A proline sits in a loop of the HNH endonuclease from Lacticaseibacillus paracasei, just after two aspartates and just before another proline, placing a rigid, nonpolar ring beside negative charge. A 69-residue minibinder was modelled against this site. All structures and changes in binding described here came from computation, not from measurement.

Target sequence: MKISDFVVGEIYKNSEIREAFKVSLMRGMARGKRTNSLVLVSKHVKASKANPYEDKWIGEKLHYTGEGQRGNQSLTSGQNRTLAESASNGVTLYLFEVLKQGEYSYRGLVSLDDPPYEMTEKDSDGNSRIVYKFPLTLIGGN

Starting binder: MSEEDRERLRRLERIEKILSRLAGIAMEAYYKYSDYPNSEAKVEFYRRLWRILNRMRVAVDLEKRRLAQ

The two are predicted to dock like this:
């Protein structure tokens, strides 16, 4: 399975994504250093019982929630930094949406279309915290 | 790939690197002025500048991908 094999709108398994991107796809963001990629997963339908991420399509932009299940998120660490700096770090962004467990719909290439902004949302324990939202726009198939 | 296509690809790579560097500078300025009082106009200026530069960079990247097919 190669990155070029993915077709927009088609459904893929976690293992196919891991193989193509050379990533450990654990949760929402996975950095593929060997492929110079960042794999973004958005849960479009009911997720785990403690899913604190409220990704939303507003018009043609996906407002993607940053990583961090508990407490305030940070733009300066982990893959939140990779995504925040994606206009200048050369990393290619790929979006998948989870339809149901084990089913990943490929949405294509995305780019950050505005600087990230912060919001107050609840974390996985129900506590209020700061999250970052990343406005993403679809730019092509691959 | 023709030599013309390879030469165009090299030019697009140079342009993309310049736009990427400029987008990084604009983003740094955006965050810098976001910390200053009474800097709302500068924050908005660098936000819009970053968006323009990044949209241009994306357009260049997409053309590079088209040529490499």
């Amino acid at each position: 399975m190669k990155i070029s094999d993915f077709v927009v709108g088609e459904i893929y398994k976690n293992s196919e994504i891991r193989e193509a991107f050379k990533v450990s796809l654990m949760r929402g963001m996975a950095r593929g250093k060997r492929t110079n990629s960042l794999v973004l997963v958005s849960k479009h339908v009911k997720a785990s019982k403690a899913n604190p991420y409220e990704d939303k399509w507003i018009g043609e932009k996906l407002h993607y929630t940053g990583e961090g299940q508990r407490g305030n998120q940070s733009l300066t660490s982990g893959q939140n930094r990779t995504l925040a700096e994606s206009a200048s770090n050369g990393v290619t962004l790929y979006l998948f949406e989870v339809l149901k467990q084990g089913e990943y719909s490929y949405r294509g290439l995305v780019s950050l279309d505005d600087p990230p902004y912060e919001m107050t949302e609840k974390d996985s324990d129900g506590n209020s915290r700061i999250v970052y939202k990343f406005p993403l726009t679809l730019i092509g198939g691959n | 790939m023709s030599e013309e296509d390879r030469e165009r690809l090299r030019r697009l790579e140079r342009i993309e690197k310049i736009l990427s560097r400029l987008a990084g500078i604009a983003m740094e300025a955006y965050y810098k002025y976001s910390d200053y009082p009474n800097s709302e106009a500068k924050v908005e200026f660098y936000r819009r500048l970053w968006r323009i530069l990044n949209r241009m960079r994306v357009a260049v990247d997409l053309e590079k991908r088209r040529l490499a097919q």

That proline was the target's Pro115. The binder's second helix ran from there past the target's Asp114, Asp113 and Ala87 to Ile139 and Leu109, while its first helix also reached Pro115. Each swap below was made in the binder, on the running best.

## Mutant 1: S20A, D61F

The binder's Ser20 had hydrogen-bonded to the backbone of the target's Ala87 and Ser88, while Asp61 had no steady contact. The modelled interface improved, and this mutant became the running best. Ala20 rested against Ser88 and Phe61 against the target's Thr92 and Ile139, though the binder's Arg65 lost its hydrogen bond to Thr92. Covering nonpolar surface with a ring plausibly helped, but neither swap was tested alone.

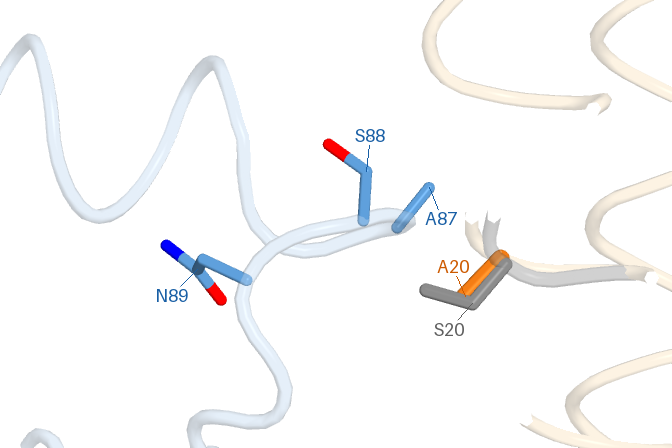
S20A beside the target's Ala87, Ser88 and Asn89, with the old side chain gray, the new one orange and target residues blue. Only one of the repeated predictions is pictured each time, with dashes for its possible hydrogen bonds; the text follows the consensus of the predictions, so the two can differ.

## Mutant 2: Y30K, R47P, R65E

Tyr30 and Arg47 had both touched the target's Pro115, Arg47 also forming a salt bridge with Asp114, and Arg65 had lain against Leu109. The predicted effect was strongly negative, and no reliable binding arrangement emerged. Proline removes the charge at 47 and tends to break helices, making it a likely contributor.

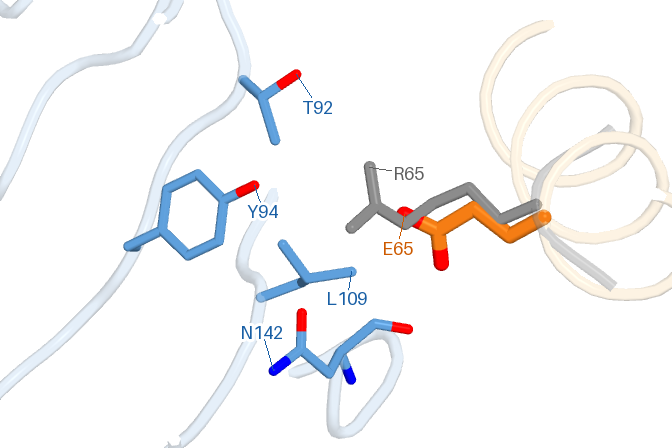
R65E overlaid on the earlier pose, near the target's Thr92, Tyr94, Leu109 and Asn142.

## Mutant 3: M1L, I52A

Neither Met1, at the binder's tip, nor Ile52, in its second helix, had steadily touched the target. The pair was predicted to be harmless, and the running best stayed. The replacements made no steady contacts either, which probably explains the indifference.

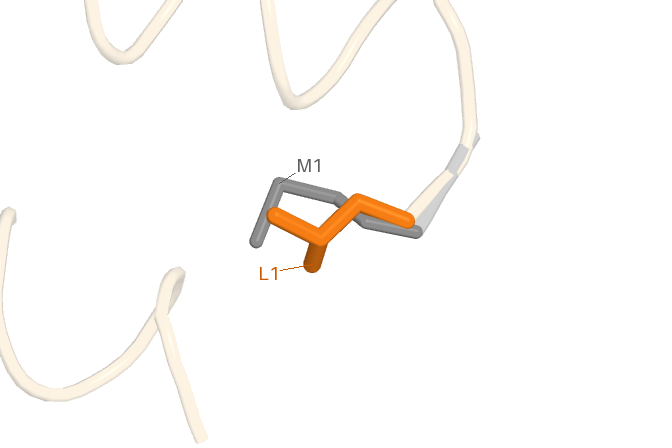
M1L, with no target residue near enough to draw.

## Mutant 4: N54F, R55H

Asn54 had touched the target's Ala87 and hydrogen-bonded to the Leu112 backbone. Arg55 had formed a salt bridge with Asp113, close to the target's like-charged Lys61. This mutant was expected to be a much weaker binder and could not be placed with confidence. Phenylalanine cannot make that side-chain hydrogen bond and histidine is mostly uncharged, so two polar anchors were probably lost together.

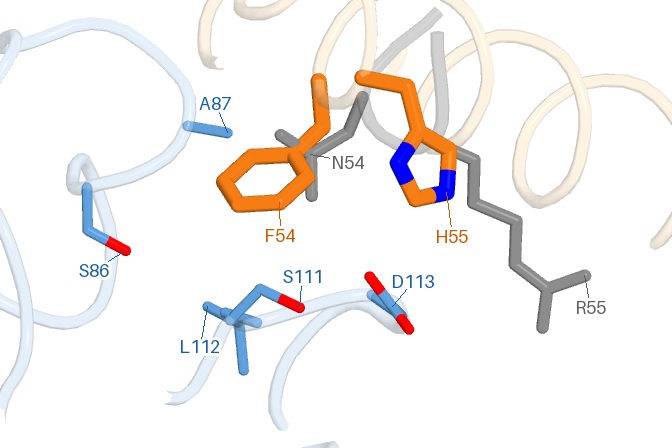
N54F and R55H with the target's Ala87, Leu112 and Asp113.

## Mutant 5: V58P, F61Y

Val58 and Phe61 had shared the target's Ile139, with Phe61 also reaching Thr92. The modelled interface deteriorated sharply, leaving the binder's position uncertain. A mid-helix proline could have distorted this stretch, and tyrosine's hydroxyl may have suited the nonpolar patch poorly.

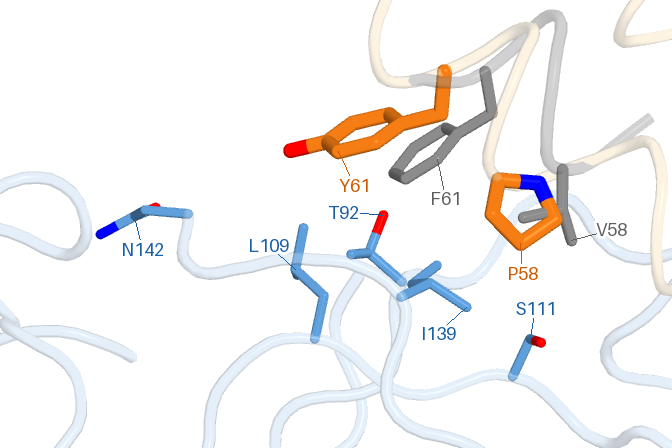
V58P and F61Y overlaid on the earlier pose, near the target's Thr92, Leu109 and Ile139.

## Mutant 6: M27Y, R47Q, R57N

Met27 had leaned on the target's Pro115, Arg47 had paired with Asp114, and Arg57 had touched Ala87 and hydrogen-bonded to its backbone. Together the swaps were predicted to be highly damaging. No dependable pose remained to inspect, but trading two arginines for shorter, neutral amides may have cost both charge and reach.

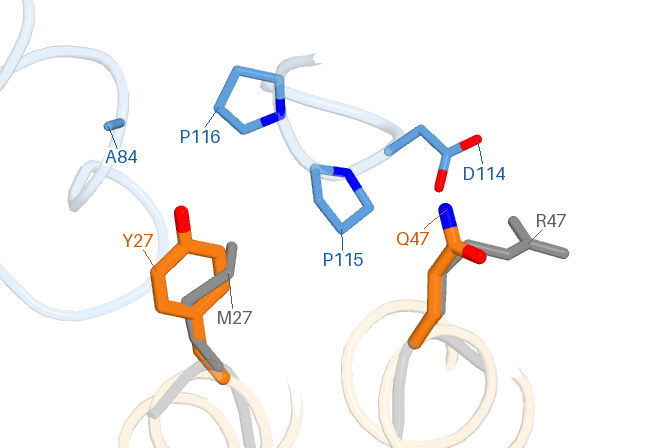
M27Y and R47Q overlaid on the earlier pose, near the target's Ala84, Asp114, Pro115 and Pro116.

## Mutant 7: Y31F, L62F

Tyr31 had contacted the target's Leu75, and Leu62 its Ile139. A far weaker binder was expected, with no convincing placement. The earlier contacts do not explain so large a drop, although a second ring next to Phe61 might have crowded Ile139.

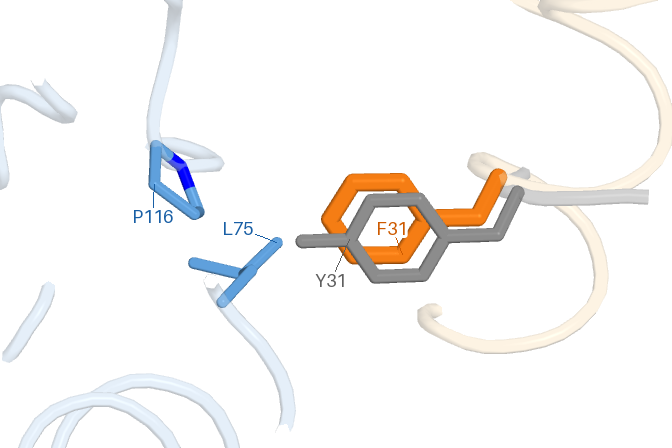
Y31F near the target's Leu75 and Pro116.

## Mutant 8: W50F, R55T, R57K

Trp50 had spanned the target's Ala87 and Leu112 through Pro115, while Arg55 had paired with Asp113 and Arg57 had held the Ala87 backbone. The predicted effect was negative. Phe50 kept its neighbours except Leu112, and Lys57 preserved arginine's contacts, but Thr55 had no steady partner. The binder's Asn54 slipped off Ala87, and its Arg51 switched from Asp113 to Asp114. Leaving Asp113 without a salt bridge is one plausible cause.

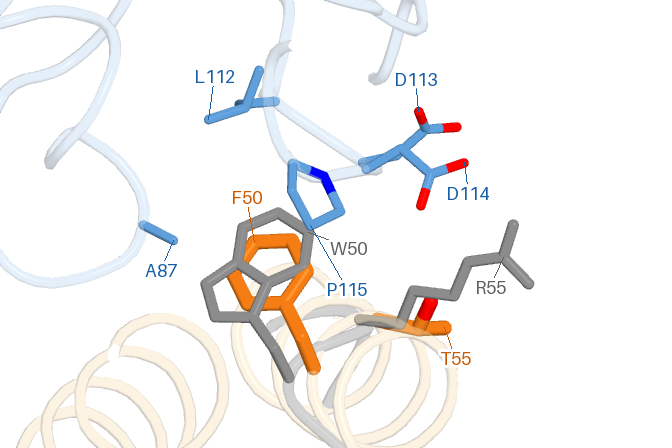
W50F and R55T with the target's Ala87 and Leu112 through Pro115.

## Mutant 9: A20G, R51D, F61L

Ala20 had touched the target's Ser88, and Phe61 its Thr92 and Ile139. Arg51, near the target's Lys61, had engaged Asp113 through a salt bridge and a backbone hydrogen bond, and lain along Asp114. The combination was predicted to be very harmful and gave no trustworthy pose. An aspartate facing two aspartates would likely be repelled; glycine may also have loosened the first helix.

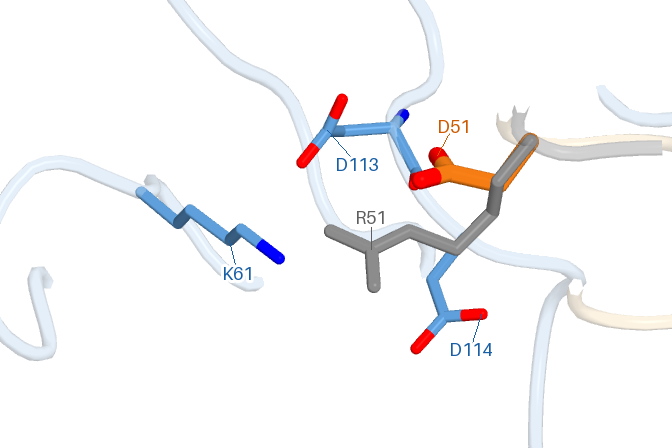
R51D overlaid on the earlier pose, near the target's Lys61, Asp113 and Asp114.

## Mutant 10: M27L, N54L

Met27 had met the target's Pro115, and Asn54 its Ala87 and Leu112 backbone. The modelled interface deteriorated severely, and the binder found no well-defined position. Leucine is close to asparagine in size but cannot replace its hydrogen bond, echoing mutant 4. The branched side chain at 27 could have contributed too.

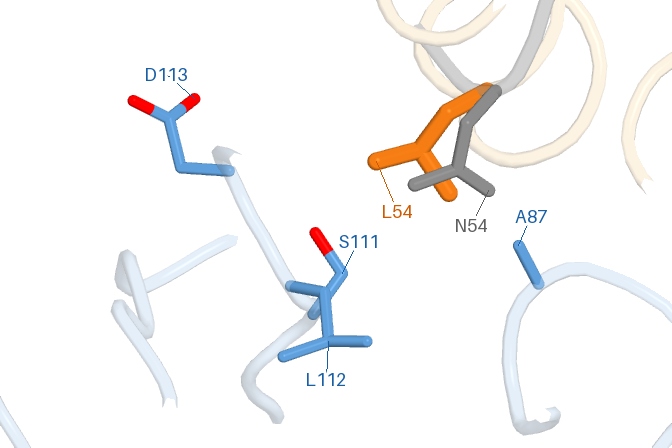
N54L with the target's Ala87, Ser111, Leu112 and Asp113.

## Mutant 11: M27Y, D35A, W50F

Met27 had touched only the target's Pro115, Asp35 had no steady contact, and Trp50 had covered Ala87 and Leu112 through Pro115. The set was predicted to be advantageous and became the running best.

Tyr27 spread across the target's Ala84, Pro115 and Pro116. Phe50 kept all but Asp113, and Ala35 stayed clear. The binder's Tyr31 gained both prolines and a hydrogen bond to the Pro116 backbone. Meanwhile Ala20 left Ser88, Arg47 left Pro115, and Arg51 lost its backbone bond to Asp113.

Aromatic faces stack well against proline rings, which may explain the gain, though no swap can be credited individually. M27Y and W50F had appeared in mutants 6 and 8, so those setbacks probably depended on their accompanying swaps.

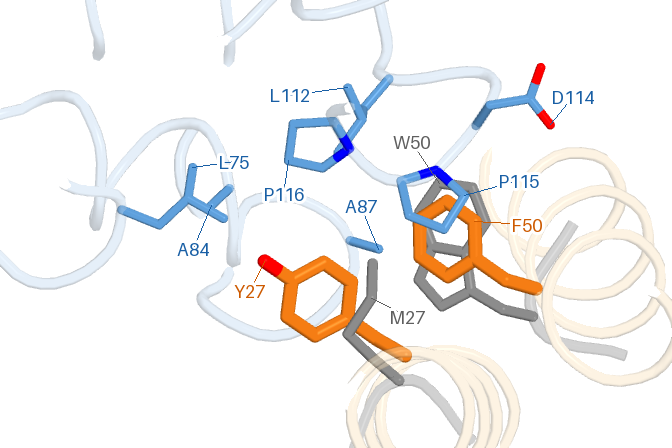
M27Y and W50F with the target's Ala84, Ala87, Leu112, Asp114, Pro115 and Pro116.

## Mutant 12: R65E, Q69N

In the new running best, Arg65 had lain against the target's Leu109 and hydrogen-bonded to Tyr94 and the Asn142 backbone. Gln69 had no steady partner. This mutant was expected to be a weaker binder. Neither replacement held the target, and the binder's Phe61 shifted from Ile139 to Leu109. Glutamate probably lacked the reach and hydrogen-bond donors that arginine had supplied.

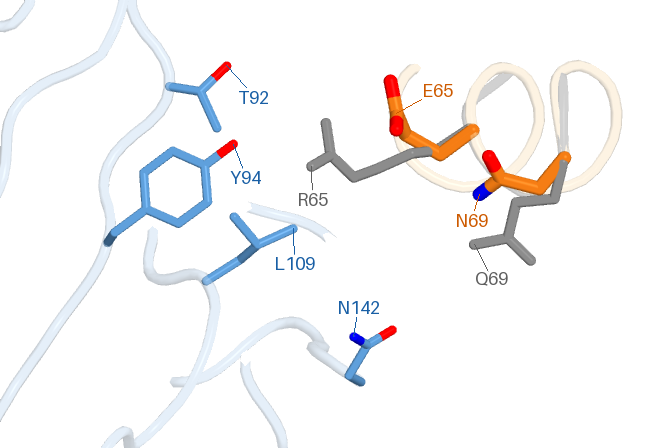
R65E and Q69N near the target's Thr92, Tyr94, Leu109 and Asn142.

## Mutant 13: R55K, F61Y

Arg55 had paired with the target's Asp113, and Phe61 had rested on Ile139. The swaps were predicted to be very damaging. Lys55 kept the salt bridge, but Tyr61 left Ile139 and only grazed Thr92 and Leu109. The binder's Tyr31 lost its packing against Pro116, although Arg47 regained Pro115 and Arg51 paired with Asp113. With the charge at 55 preserved, suspicion fell on the added hydroxyl at 61.

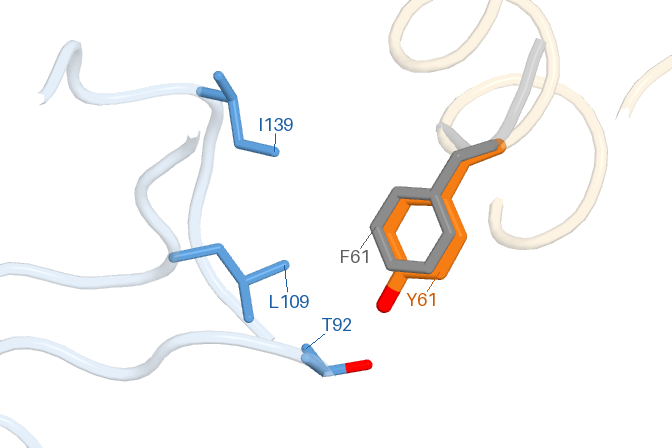
F61Y near the target's Thr92, Leu109 and Ile139.

## Mutant 14: R47M, F50I, F61Y

Arg47 had paired with the target's Asp114, Phe50 had covered Ala87, Leu112, Asp114 and Pro115, and Phe61 had contacted Ile139. The predicted effect was heavily negative. The binder adopted a different pose, with Met47 and Ile50 against the target's Leu99 and Tyr61 just brushing Ile139 and Gly140. Removing a charge and a ring together probably released the aspartate-proline loop.

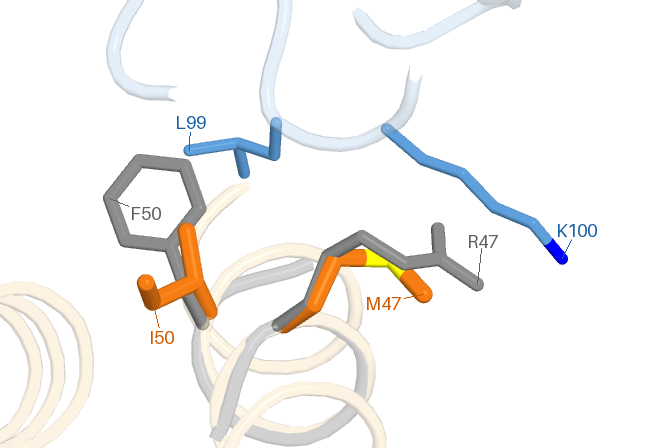
R47M and F50I near the target's Leu99 and Lys100, with the old binder overlaid on the new pose.

## Mutant 15: Y31L, R55K

Tyr31 had touched the target's Leu75 and both prolines, hydrogen-bonding to the Pro116 backbone, while Arg55 had paired with Asp113. These swaps were predicted to be tolerated, leaving the running best unchanged. Leu31 made no steady contact, and Lys55 kept the salt bridge. The binder's Arg47 regained Pro115, and Arg51 added a salt bridge and a backbone bond to Asp113, perhaps compensating. Tyr31 thus seemed less essential than its contacts suggested, and lysine's acceptance here further implicated F61Y in mutant 13.

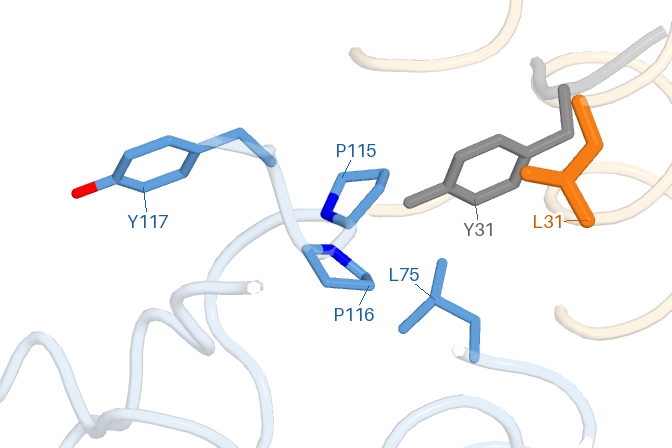
Y31L near the target's Leu75, Pro115, Pro116 and Tyr117.

## Mutant 16: F50E, N54H, R55M

Phe50 had covered the target's Ala87, Leu112, Asp114 and Pro115, Asn54 had bonded to the Leu112 backbone, and Arg55 had paired with Asp113. The modelled interface deteriorated drastically, with no credible pose. Adding a negative charge beside the aspartates while removing a positive one was probably unfavorable, and histidine may not have reproduced asparagine's geometry.

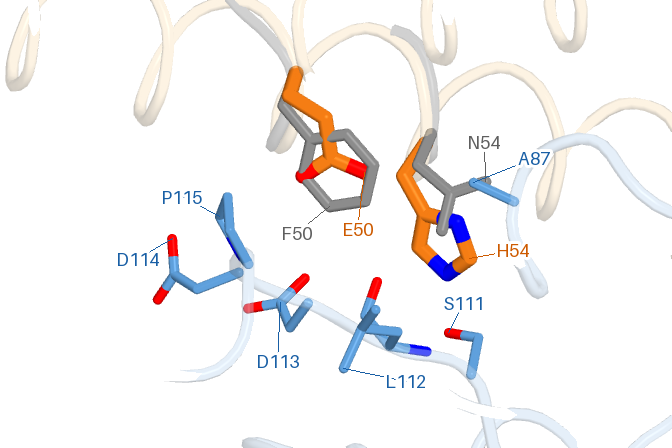
F50E and N54H overlaid on the earlier pose, near the target's Ala87 and Ser111 through Pro115.

## Mutant 17: Y27L, R55I, R57A

Tyr27 had lain across the target's Ala84 and both prolines, Arg55 had paired with Asp113, and Arg57 had held Ala87. The changes were predicted to be severely harmful, and the binder's placement became unreliable. Losing a ring, a salt bridge and a backbone hydrogen bond at once could explain this, but their shares cannot be separated.

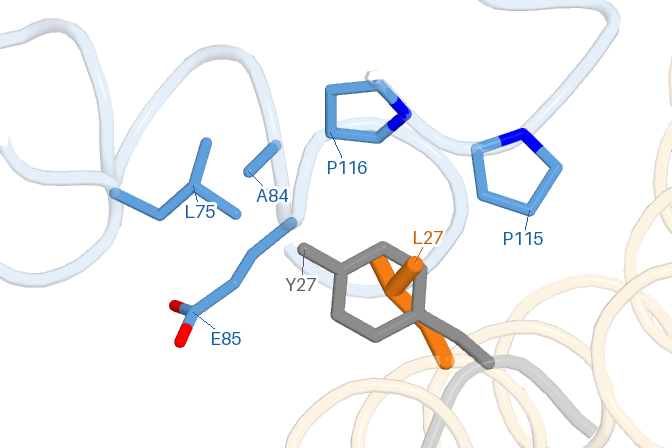
Y27L near the target's Leu75, Ala84, Pro115 and Pro116.

## What the predictions favor

Mutant 11 was the overall best, carrying S20A, M27Y, D35A, W50F and D61F. Its interface was modelled with confidence, and it was expected to be a stronger binder than the starting design.

Final binder: MSEEDRERLRRLERIEKILARLAGIAYEAYYKYSAYPNSEAKVEFYRRLFRILNRMRVAVFLEKRRLAQ

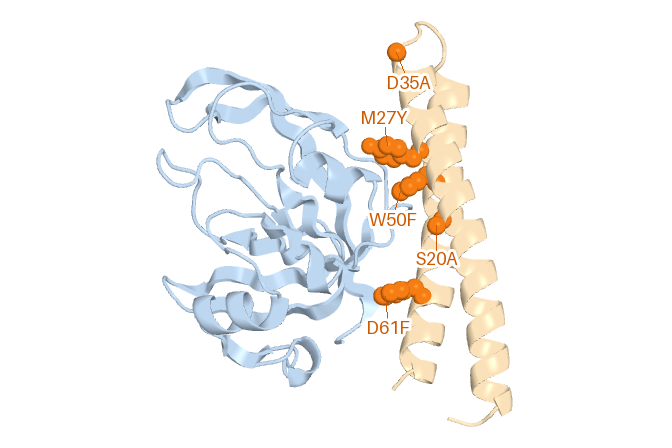
The final complex, with the target pale blue, the binder pale orange and side chains that differ from the start as orange spheres.

Because swaps came in groups, preferences at single positions remain inferences. Around the target's Pro115, the predictions favor aromatic rings: the binder's Tyr27, Tyr30 and Phe50, with position 31 more forgiving. Facing the target's Asp113 and Asp114, they favor positive charge at binder positions 47, 51 and 55, where lysine also served at 55.

They also favor side chains that hydrogen-bond to the target's backbone, namely Asn54 to Leu112 and Arg57 to Ala87. Further along, the target's Ile139 suits nonpolar cover from Val58, Phe61 and Leu62, with the binder's Arg65 reaching Tyr94, Leu109 and Asn142.

The swaps to avoid are those seen only in mutants predicted to be weaker: acids at 50, 51 or 65, uncharged residues at 47 or 55, replacements for Asn54, leucine at 27, tyrosine at 61, and proline within the second helix.